The target was bacterial NADH-quinone oxidoreductase subunit E, a component of respiratory complex I. The site lay on its N-terminal helices, where a hydrophobic patch is bordered by charged side chains. All structures and outcomes reported here were computed rather than measured, and real binding may differ.

Target sequence: MKAAPSEEKLLKILEILDRYDRQPSKLIPILQDVQKAYQYLPEDLLAYVAASLEIPAARVYGVATFYSFFALEPKGKHVIRLCDGTACHVKDSIPILNAIRDHLGLHGKQKTTHDMQFTVETVACLGACGLAPVMVVNEQVHGAMTPAKAVDVVKTLEKEETAAMEDM

Starting minibinder (77 residues): DEYRRRIEVVAGRLYLIAYEKLGRDADEAARLLRRMEKAALKNPAFFRLMRELAEEAESASPEELLRLMEKAAELAQ

Co-folded model of the target and the binder:
């Protein structure tokens, strides 16, 4: 699985490097094009760019972390947050979290879908204990959640994304 | 040049494998790979050695990988 994506990944990076004549002075536009192709800047690709330009990897990583428009971790278009604090609601939140992750196909430590549409996180406190169990989606608070309701909210967002793409 | 691109893809795969296994110690691997690339441009038989190394590298321990790359780079001279 990794071998096939690695070759395609490398070919795209090599095309980008050639576009800028592999000039270290073009590092920022190189990273912009890499991020456009991959939606974020994977650490292994940053190291490869540094090696290809013959500059220190720390310099490349420093540039990527300095400018706020560079994304070093995949973050989905829709960010879903659930409370995992110490309140009595923690047990109620776990089934909701599991239902959302199962629906989106997220396994293990993966927080973001492969299509970059959804990220699912937990936070210590959302500040809305009176509405628990609480799920926050892109700053919108959803209280009294159940696993079924939470999945329905996600399905609605999936439908809205499909409709928005068709209207374009 | 299609041949040069094929060398670059194999060298890039080796670099990514080395980065995964060696982390910040991959700087020496990058130095060795640049020597191998120059040799492969002049010698197609050496390019075949690089491809074989890339296949073995995926299962190699970090110590074995670096030794394999050093040995290949010595043959490039």
């Amino acid at each position: 699985m990794k071998a096939a994506p690695s070759e395609e990944k490398l070919l795209k990076i090599l095309e980008i490097l050639d576009r800028y004549d592999r000039q270290p002075s073009k590092l920022i536009p190189i990273l912009q094009d890499v991020q456009k192709a991959y939606q974020y800047l994977p650490e292994d690709l940053l190291a490869y760019v540094a090696a290809s330009l013959e500059i220190p990897a720390a310099r490349v990583y420093g540039v990527a972390t300095f400018y706020s428009f560079f994304a070093l971790e995949p973050k989905g278009k829709h960010v879903i947050r659930l409370c995992d604090g110490t309140a009595c609601h923690v047990k109620d939140s776990i089934p909701i979290l599991n239902a959302i992750r199962d629906h989106l196909g997220l396994h293990g430590k993966q927080k973001t879908t492969h299509d970059m549409q959804f990220t699912v996180e937990t936070v210590a406190c959302l500040g809305a204990c009176g509405l628990a169990p609480v799920m926050v989606v892109n700053e919108q608070v959803h209280g009294a959640m159940t696993p079924a309701k939470a999945v329905d909210v996600v399905k609605t967002l999936e439908k809205e994304e499909t409709a928005a793409m068709e209207d374009m | 040049d299609e041949y040069r691109r094929r060398i670059e893809v194999v060298a890039g795969r080796l670099y990514l494998i080395a980065y995964e296994k060696l982390g910040r110690d991959a700087d020496e691997a990058a130095r060795l790979l640049r020597r191998m690339e120059k040799a492969a441009l002049k010698n197609p038989a050496f390019f075949r050695l690089m491809r074989e190394l890339a296949e073995e590298a995926e299962s190699a321990s970090p110590e074995e990988l670096l030794r394999l790359m050093e040995k290949a780079a010595e043959l490039a001279q």

The starting design, which served as the first working design, met the target mainly through helix 1. At one end, binder R5 and E8 formed salt bridges with target D18 and R22, respectively. Binder V9, R13, Y15 and L16 covered a surface that included target L10, L11, A47 and Y48, and at the far end binder Y19 hydrogen-bonded to target E43. All swaps were made in the binder.

## Trial 1

Y15F, Y19H, A30M and K38R were together predicted to be neutral and were not kept. Without the tyrosine hydroxyl, binder F15 lost a hydrogen bond to the backbone of target A47, but its ring still lay against A47, Y48 and A51. Binder H19 preserved the hydrogen bond to target E43, the longer M30 reached target Y48 and A51, and position 38 stayed off the interface. Either these differences mattered little or they offset one another.

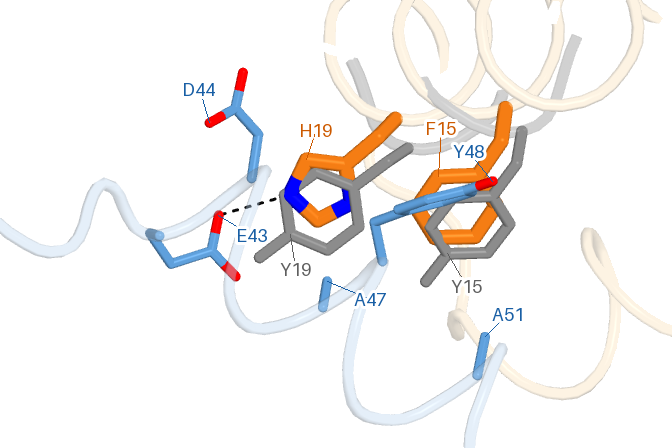
Y15F and Y19H, with old side chains in gray, new ones in orange, and target E43, D44, A47, Y48 and A51 in blue. Here and below, any dashes link polar atoms that lie close in one sampled model; a bond that most other predictions lack is treated as absent in the text.

## Trial 2

With E8V, V9Y, Y15I and E58Y, predicted affinity decreased sharply, and the starting design stood. The variant could not be placed reliably on the target, so only the old contacts offered clues. Valine cannot replace the salt bridge from binder E8 to target R22, and tyrosine may have been too bulky where binder V9 had met target E7 and L11. Y15I also removed the ring that had rested on target Y48.

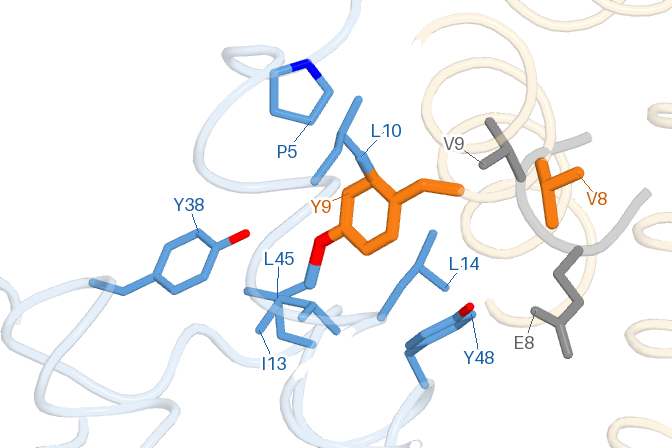
V9Y and E8V, with target residues including L10, I13, L14 and Y48.

## Trial 3

The combination of R5I, E8A, E20A and E58I was predicted to be strongly deleterious and was discarded. Binder I5 only grazed target L11, and although binder A8 still touched target L14, both original salt bridges were gone. Binder R4 paired with target D18 instead, apparently without making up the loss. Positions 20 and 58 had no stable contact before or after, making the swaps at 5 and 8 the likelier cause.

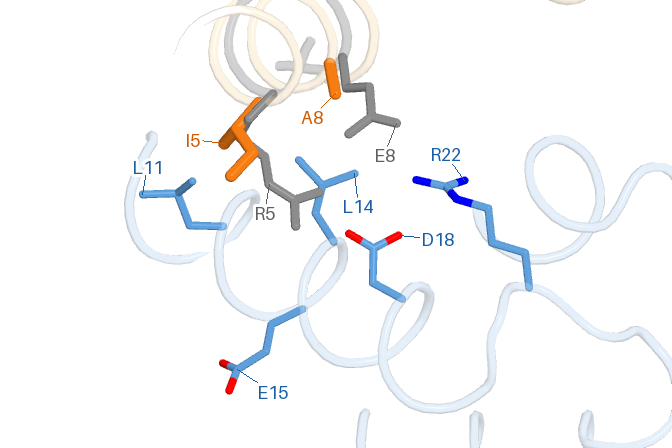
R5I and E8A beside target L11, L14, E15, D18 and R22.

## Trial 4

R5W, V9W, G12I and L16M produced a large decrease in predicted affinity and were not carried forward. No dependable binding mode emerged. Tryptophan at binder position 5 gave up the charge that had paired with target D18, while added bulk at 5, 9 and 12 may have crowded target L10, L11 and L14. These effects could not be separated.

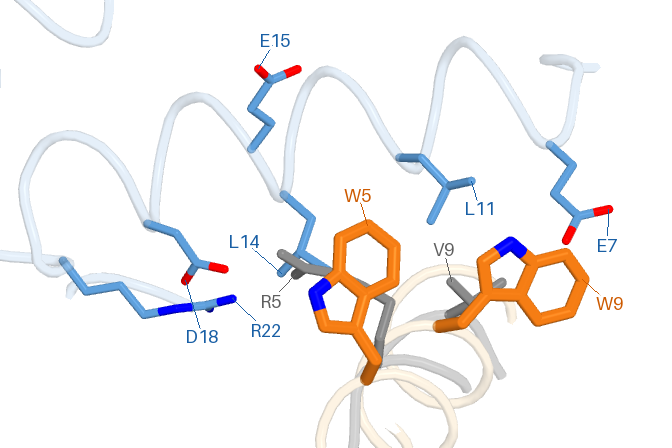
R5W and V9W, with target residues including E7, L11, L14 and D18.

## Trial 5

Y15F, A26P and D27H left predicted affinity about the same, so the working design did not change. Binder F15 again kept the packing of the tyrosine without its hydrogen bond. In binder helix 2, P26 made no lasting contact, whereas H27 reached target P56. Binder Y19 also gained a hydrogen bond to target Y61, but the new contacts brought no clear net benefit.

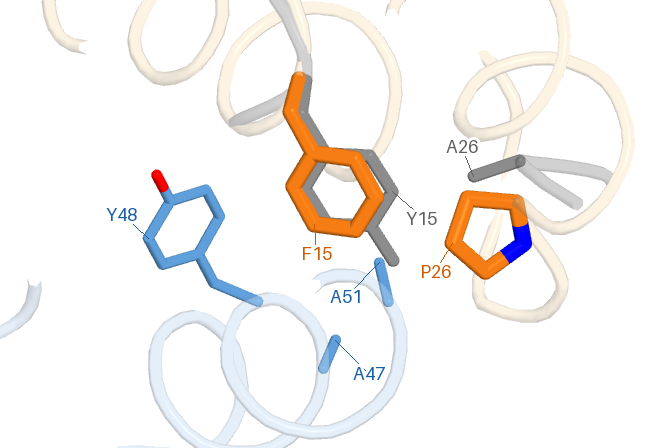
Y15F and A26P near target A47, Y48 and A51.

## Trial 6

The swaps E8L, E20R, R34T and E58A were predicted to be highly deleterious and were dropped. The position of the variant on the target was uncertain. Of the replaced binder residues, E8 had contacted target L14 and R22, and R34 had leaned on target E54. Leucine could in principle pack against target L14 but cannot pair with arginine, so the missing salt bridge was again a plausible contributor.

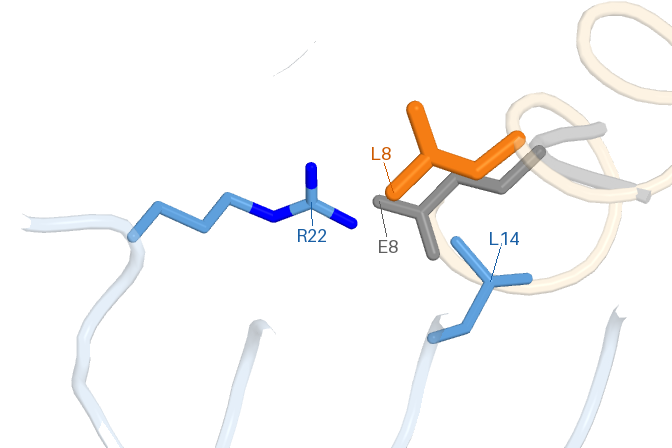
E8L with target L14 and R22.

## Trial 7

After E8A, L16E and Y19W, predicted affinity fell steeply, and the starting design was retained. The model found no convincing arrangement for the complex. Besides removing the acid at binder position 8, the swaps put a carboxylate where L16 had packed against target L10 and D44, a likely mismatch with both a nonpolar and an acidic neighbor. Tryptophan may also have disturbed the hydrogen bond from binder position 19 to target E43.

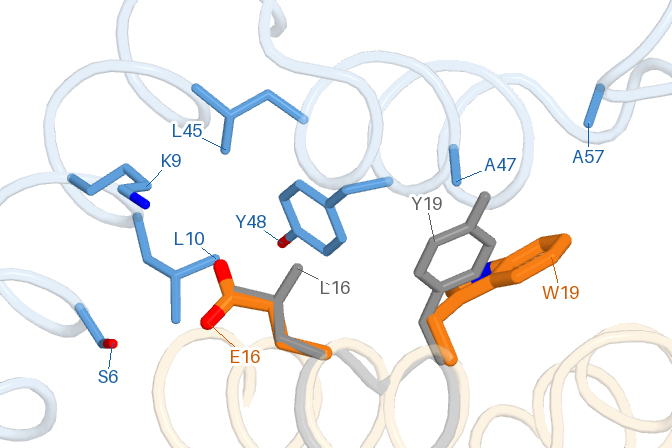
Y19W and L16E, laid onto the earlier design's pose, with target residues including L10, L45, A47 and Y48.

## Trial 8

E8G, R13F, Y15R and E58D were predicted to be strongly deleterious as a set, and none was adopted. The new contacts could not be assigned with confidence. Glycine at binder position 8 removed the partner of target R22 and may have loosened helix 1. Y15R brought a charge to a position facing the largely nonpolar target A47, Y48 and A51, which may have added to the cost.

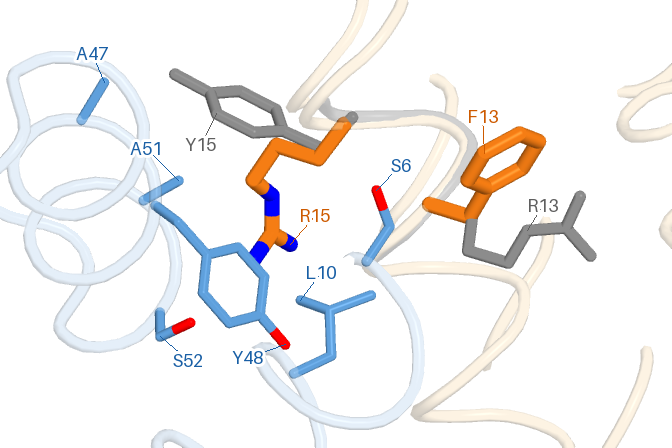
Y15R and R13F, superimposed on the earlier design's pose, with target residues including L10, A47, Y48 and A51.

## Trial 9

With R5Q, G12A and L16I, predicted affinity decreased greatly, and the variant was set aside. Binder Q5 lost the salt bridge to target D18 and only brushed L11 and L14. Binder A12 gained packing against target Y48, while I16 exchanged target L10 for P5. Binder E8 and E20 also came close to target D18 and D44, respectively. Loss of the arginine and repulsion between these acids probably outweighed any gain in packing.

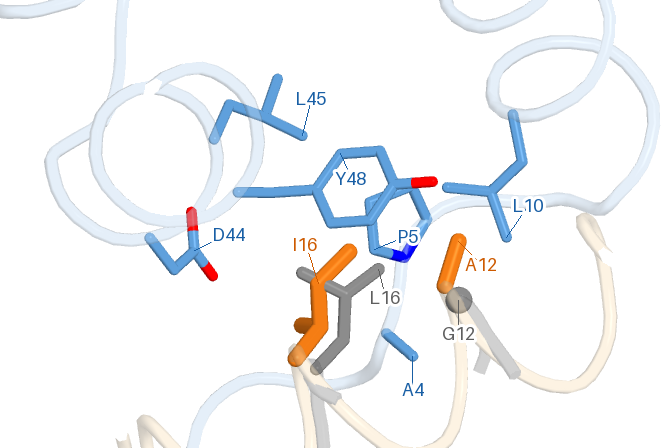
L16I and G12A among target residues including P5, L10, D44 and Y48.

## Trial 10

G12F, Y15F and D27H were together predicted to be beneficial, and all entered the working design. Binder G12 had scarcely reached target L10 and Y48, whereas F12 packed against target L10, I13, L14, L45 and Y48, filling a hydrophobic pocket between helices. Binder F15 stayed on target A47 and Y48, and H27 lightly touched target A57. Because Y15F and D27H had been neutral alongside A26P in trial 5, burial of the F12 ring was the most likely source of the gain, although G12F was never tested alone.

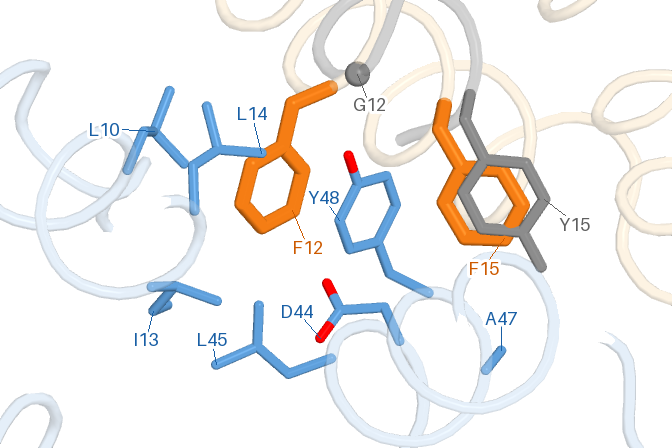
Y15F and G12F, with target residues including L10, I13, L14, L45 and Y48.

## Trial 11

Adding Y19H, A30M, L49R and E63S increased predicted affinity, and this variant became the working design. Binder H19 kept the hydrogen bond to target E43, and M30 packed against target Y48 and A51, where alanine had only skimmed A51. Nearby, binder A26 met target A47 and binder H27 hydrogen-bonded to the backbone of target I55, suggesting closer engagement of helix 2. However, Y19H and A30M had been part of the neutral set in trial 1. The benefit may therefore have depended on the trial 10 swaps, or on binder R49 and S63, which lay outside the interface.

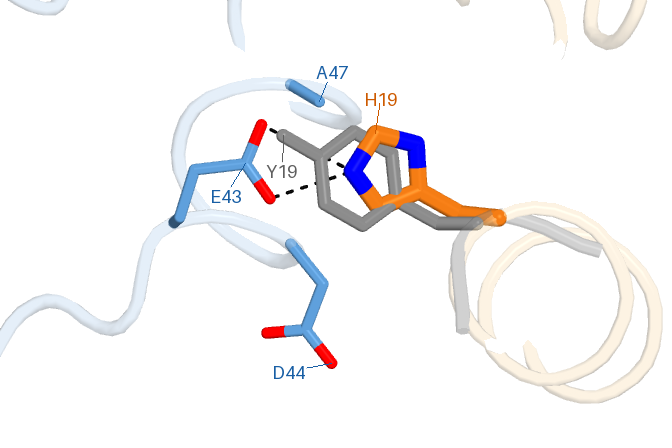
Y19H beside target E43, D44 and A47.

## Trial 12

E20R, M69I and E74R were predicted to be deleterious and were not kept. None of these positions contacted the target steadily, before or after. Elsewhere, binder H19 and H27 lost their hydrogen bonds to target E43 and I55, while binder R4 gained a salt bridge to target D18 and binder R34 a hydrogen bond to the backbone of target A51. These mixed, indirect changes did not clearly explain the result.

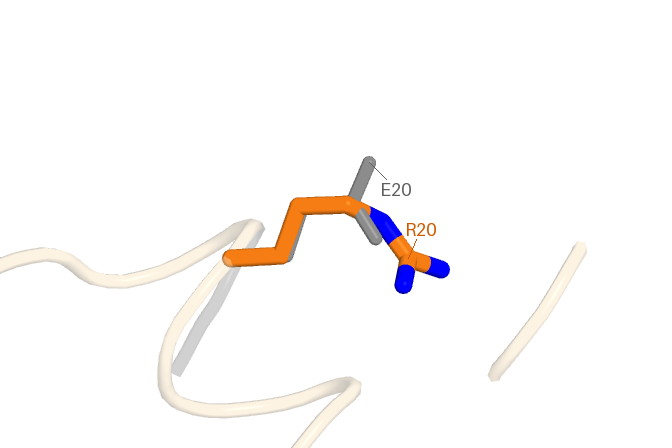
E20R, with no target residue near enough to be drawn.

## Trial 13

F12G, H19P, H27D and M30A lowered predicted affinity sharply, leaving the trial 11 design in place. Glycine vacated the pocket that binder F12 had filled. Binder P19 lost the hydrogen bond to target E43 and may have distorted helix 1. Binder D27 bonded to the target backbone at A57 instead of I55, and A30 no longer reached target Y48. The loss was consistent with a major role for binder F12, though the proline could also have been costly.

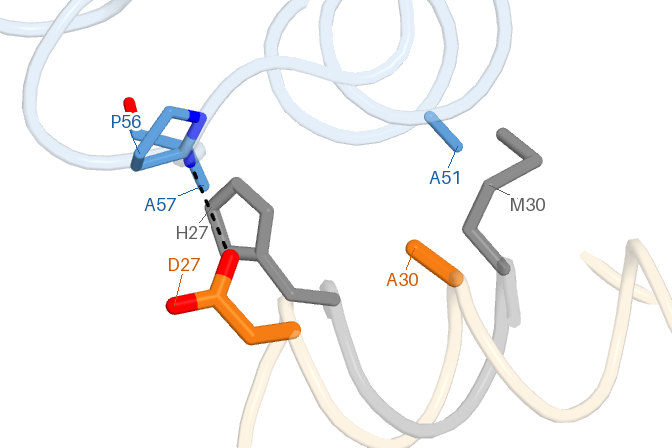
H27D and M30A, with the old binder laid onto the new pose, near target A51, P56 and A57.

## Trial 14

The set H19Y, H27P, M30A and L66R was predicted to be neutral, and the working design stayed as it was. Binder Y19 hydrogen-bonded to target E43 as histidine had. Binder P27 lost the contacts with target E54 and I55, A30 made only glancing contact with target A51, and position 66 remained away from the target. The helix 2 contacts thus appeared dispensable, which pointed to F12G or H19P as the more probable cause of the loss in trial 13.

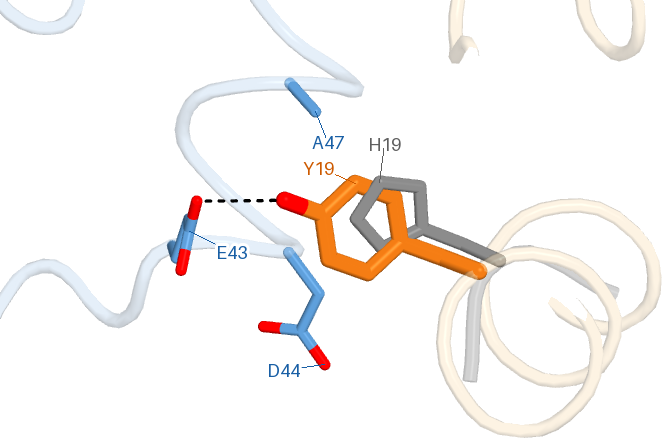
H19Y with target E43, D44 and A47.

## Trial 15

With R24G, A26P, S59R and E74R, predicted affinity increased, and the swaps were carried forward. Binder P26 rested on target A47 as alanine had, and binder H19 gained contact with the same residue. The other swapped positions had no stable target contact, so the interface explained little of the gain. A loop glycine and a proline near the start of helix 2 may have favored the turn between the helices, although A26P had been part of a neutral set in trial 5.

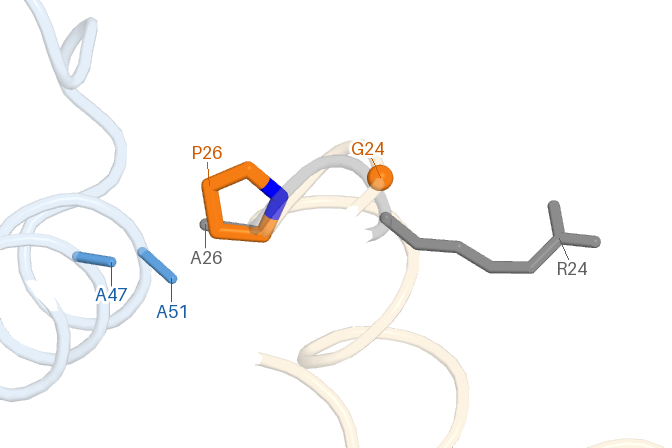
A26P and R24G, with target A47 and A51.

## The final design and what the target favors

The trial 15 design was the best overall, with a predicted affinity far above that of the start. It carried G12F, Y15F, Y19H, R24G, A26P, D27H, A30M, L49R, S59R, E63S and E74R.

Final sequence: DEYRRRIEVVAFRLFLIAHEKLGGDPHEAMRLLRRMEKAALKNPAFFRRMRELAEEAERASPSELLRLMEKAARLAQ

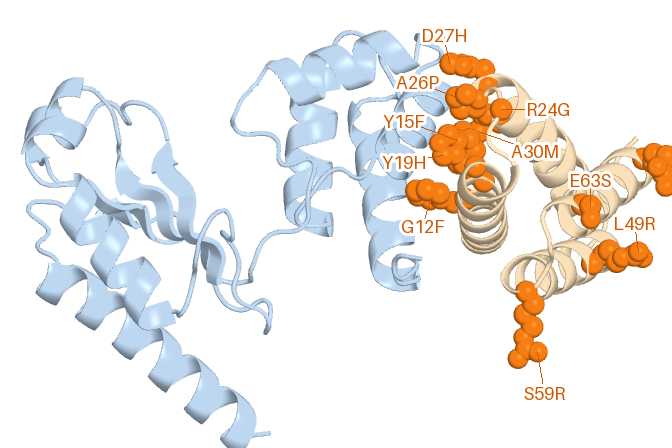
The final complex, with the target in pale blue, the binder in pale orange and side chains that differ from the start as orange spheres.

The predictions favored a binder whose helix 1 combined a hydrophobic center with polar ends. In the center, they favored phenylalanine at position 12, in the pocket formed by target L10, I13, L14, L45 and Y48, flanked by binder V9, L16 and either phenylalanine or tyrosine at 15. At one end, they favored arginine at 5 and glutamate at 8, paired with target D18 and R22. Every variant that replaced either fared far worse, though always with other swaps present. At the other end, histidine or tyrosine at 19 supplied a hydrogen bond to target E43. Binder H27 and M30 extended the interface but appeared secondary.

Besides loss of the salt bridges, the predictions disfavored sets that emptied the pocket, placed large aromatics at binder position 9, charged position 15 or 16, or put proline at 19. Because these swaps were made in groups, each individual preference remains an inference.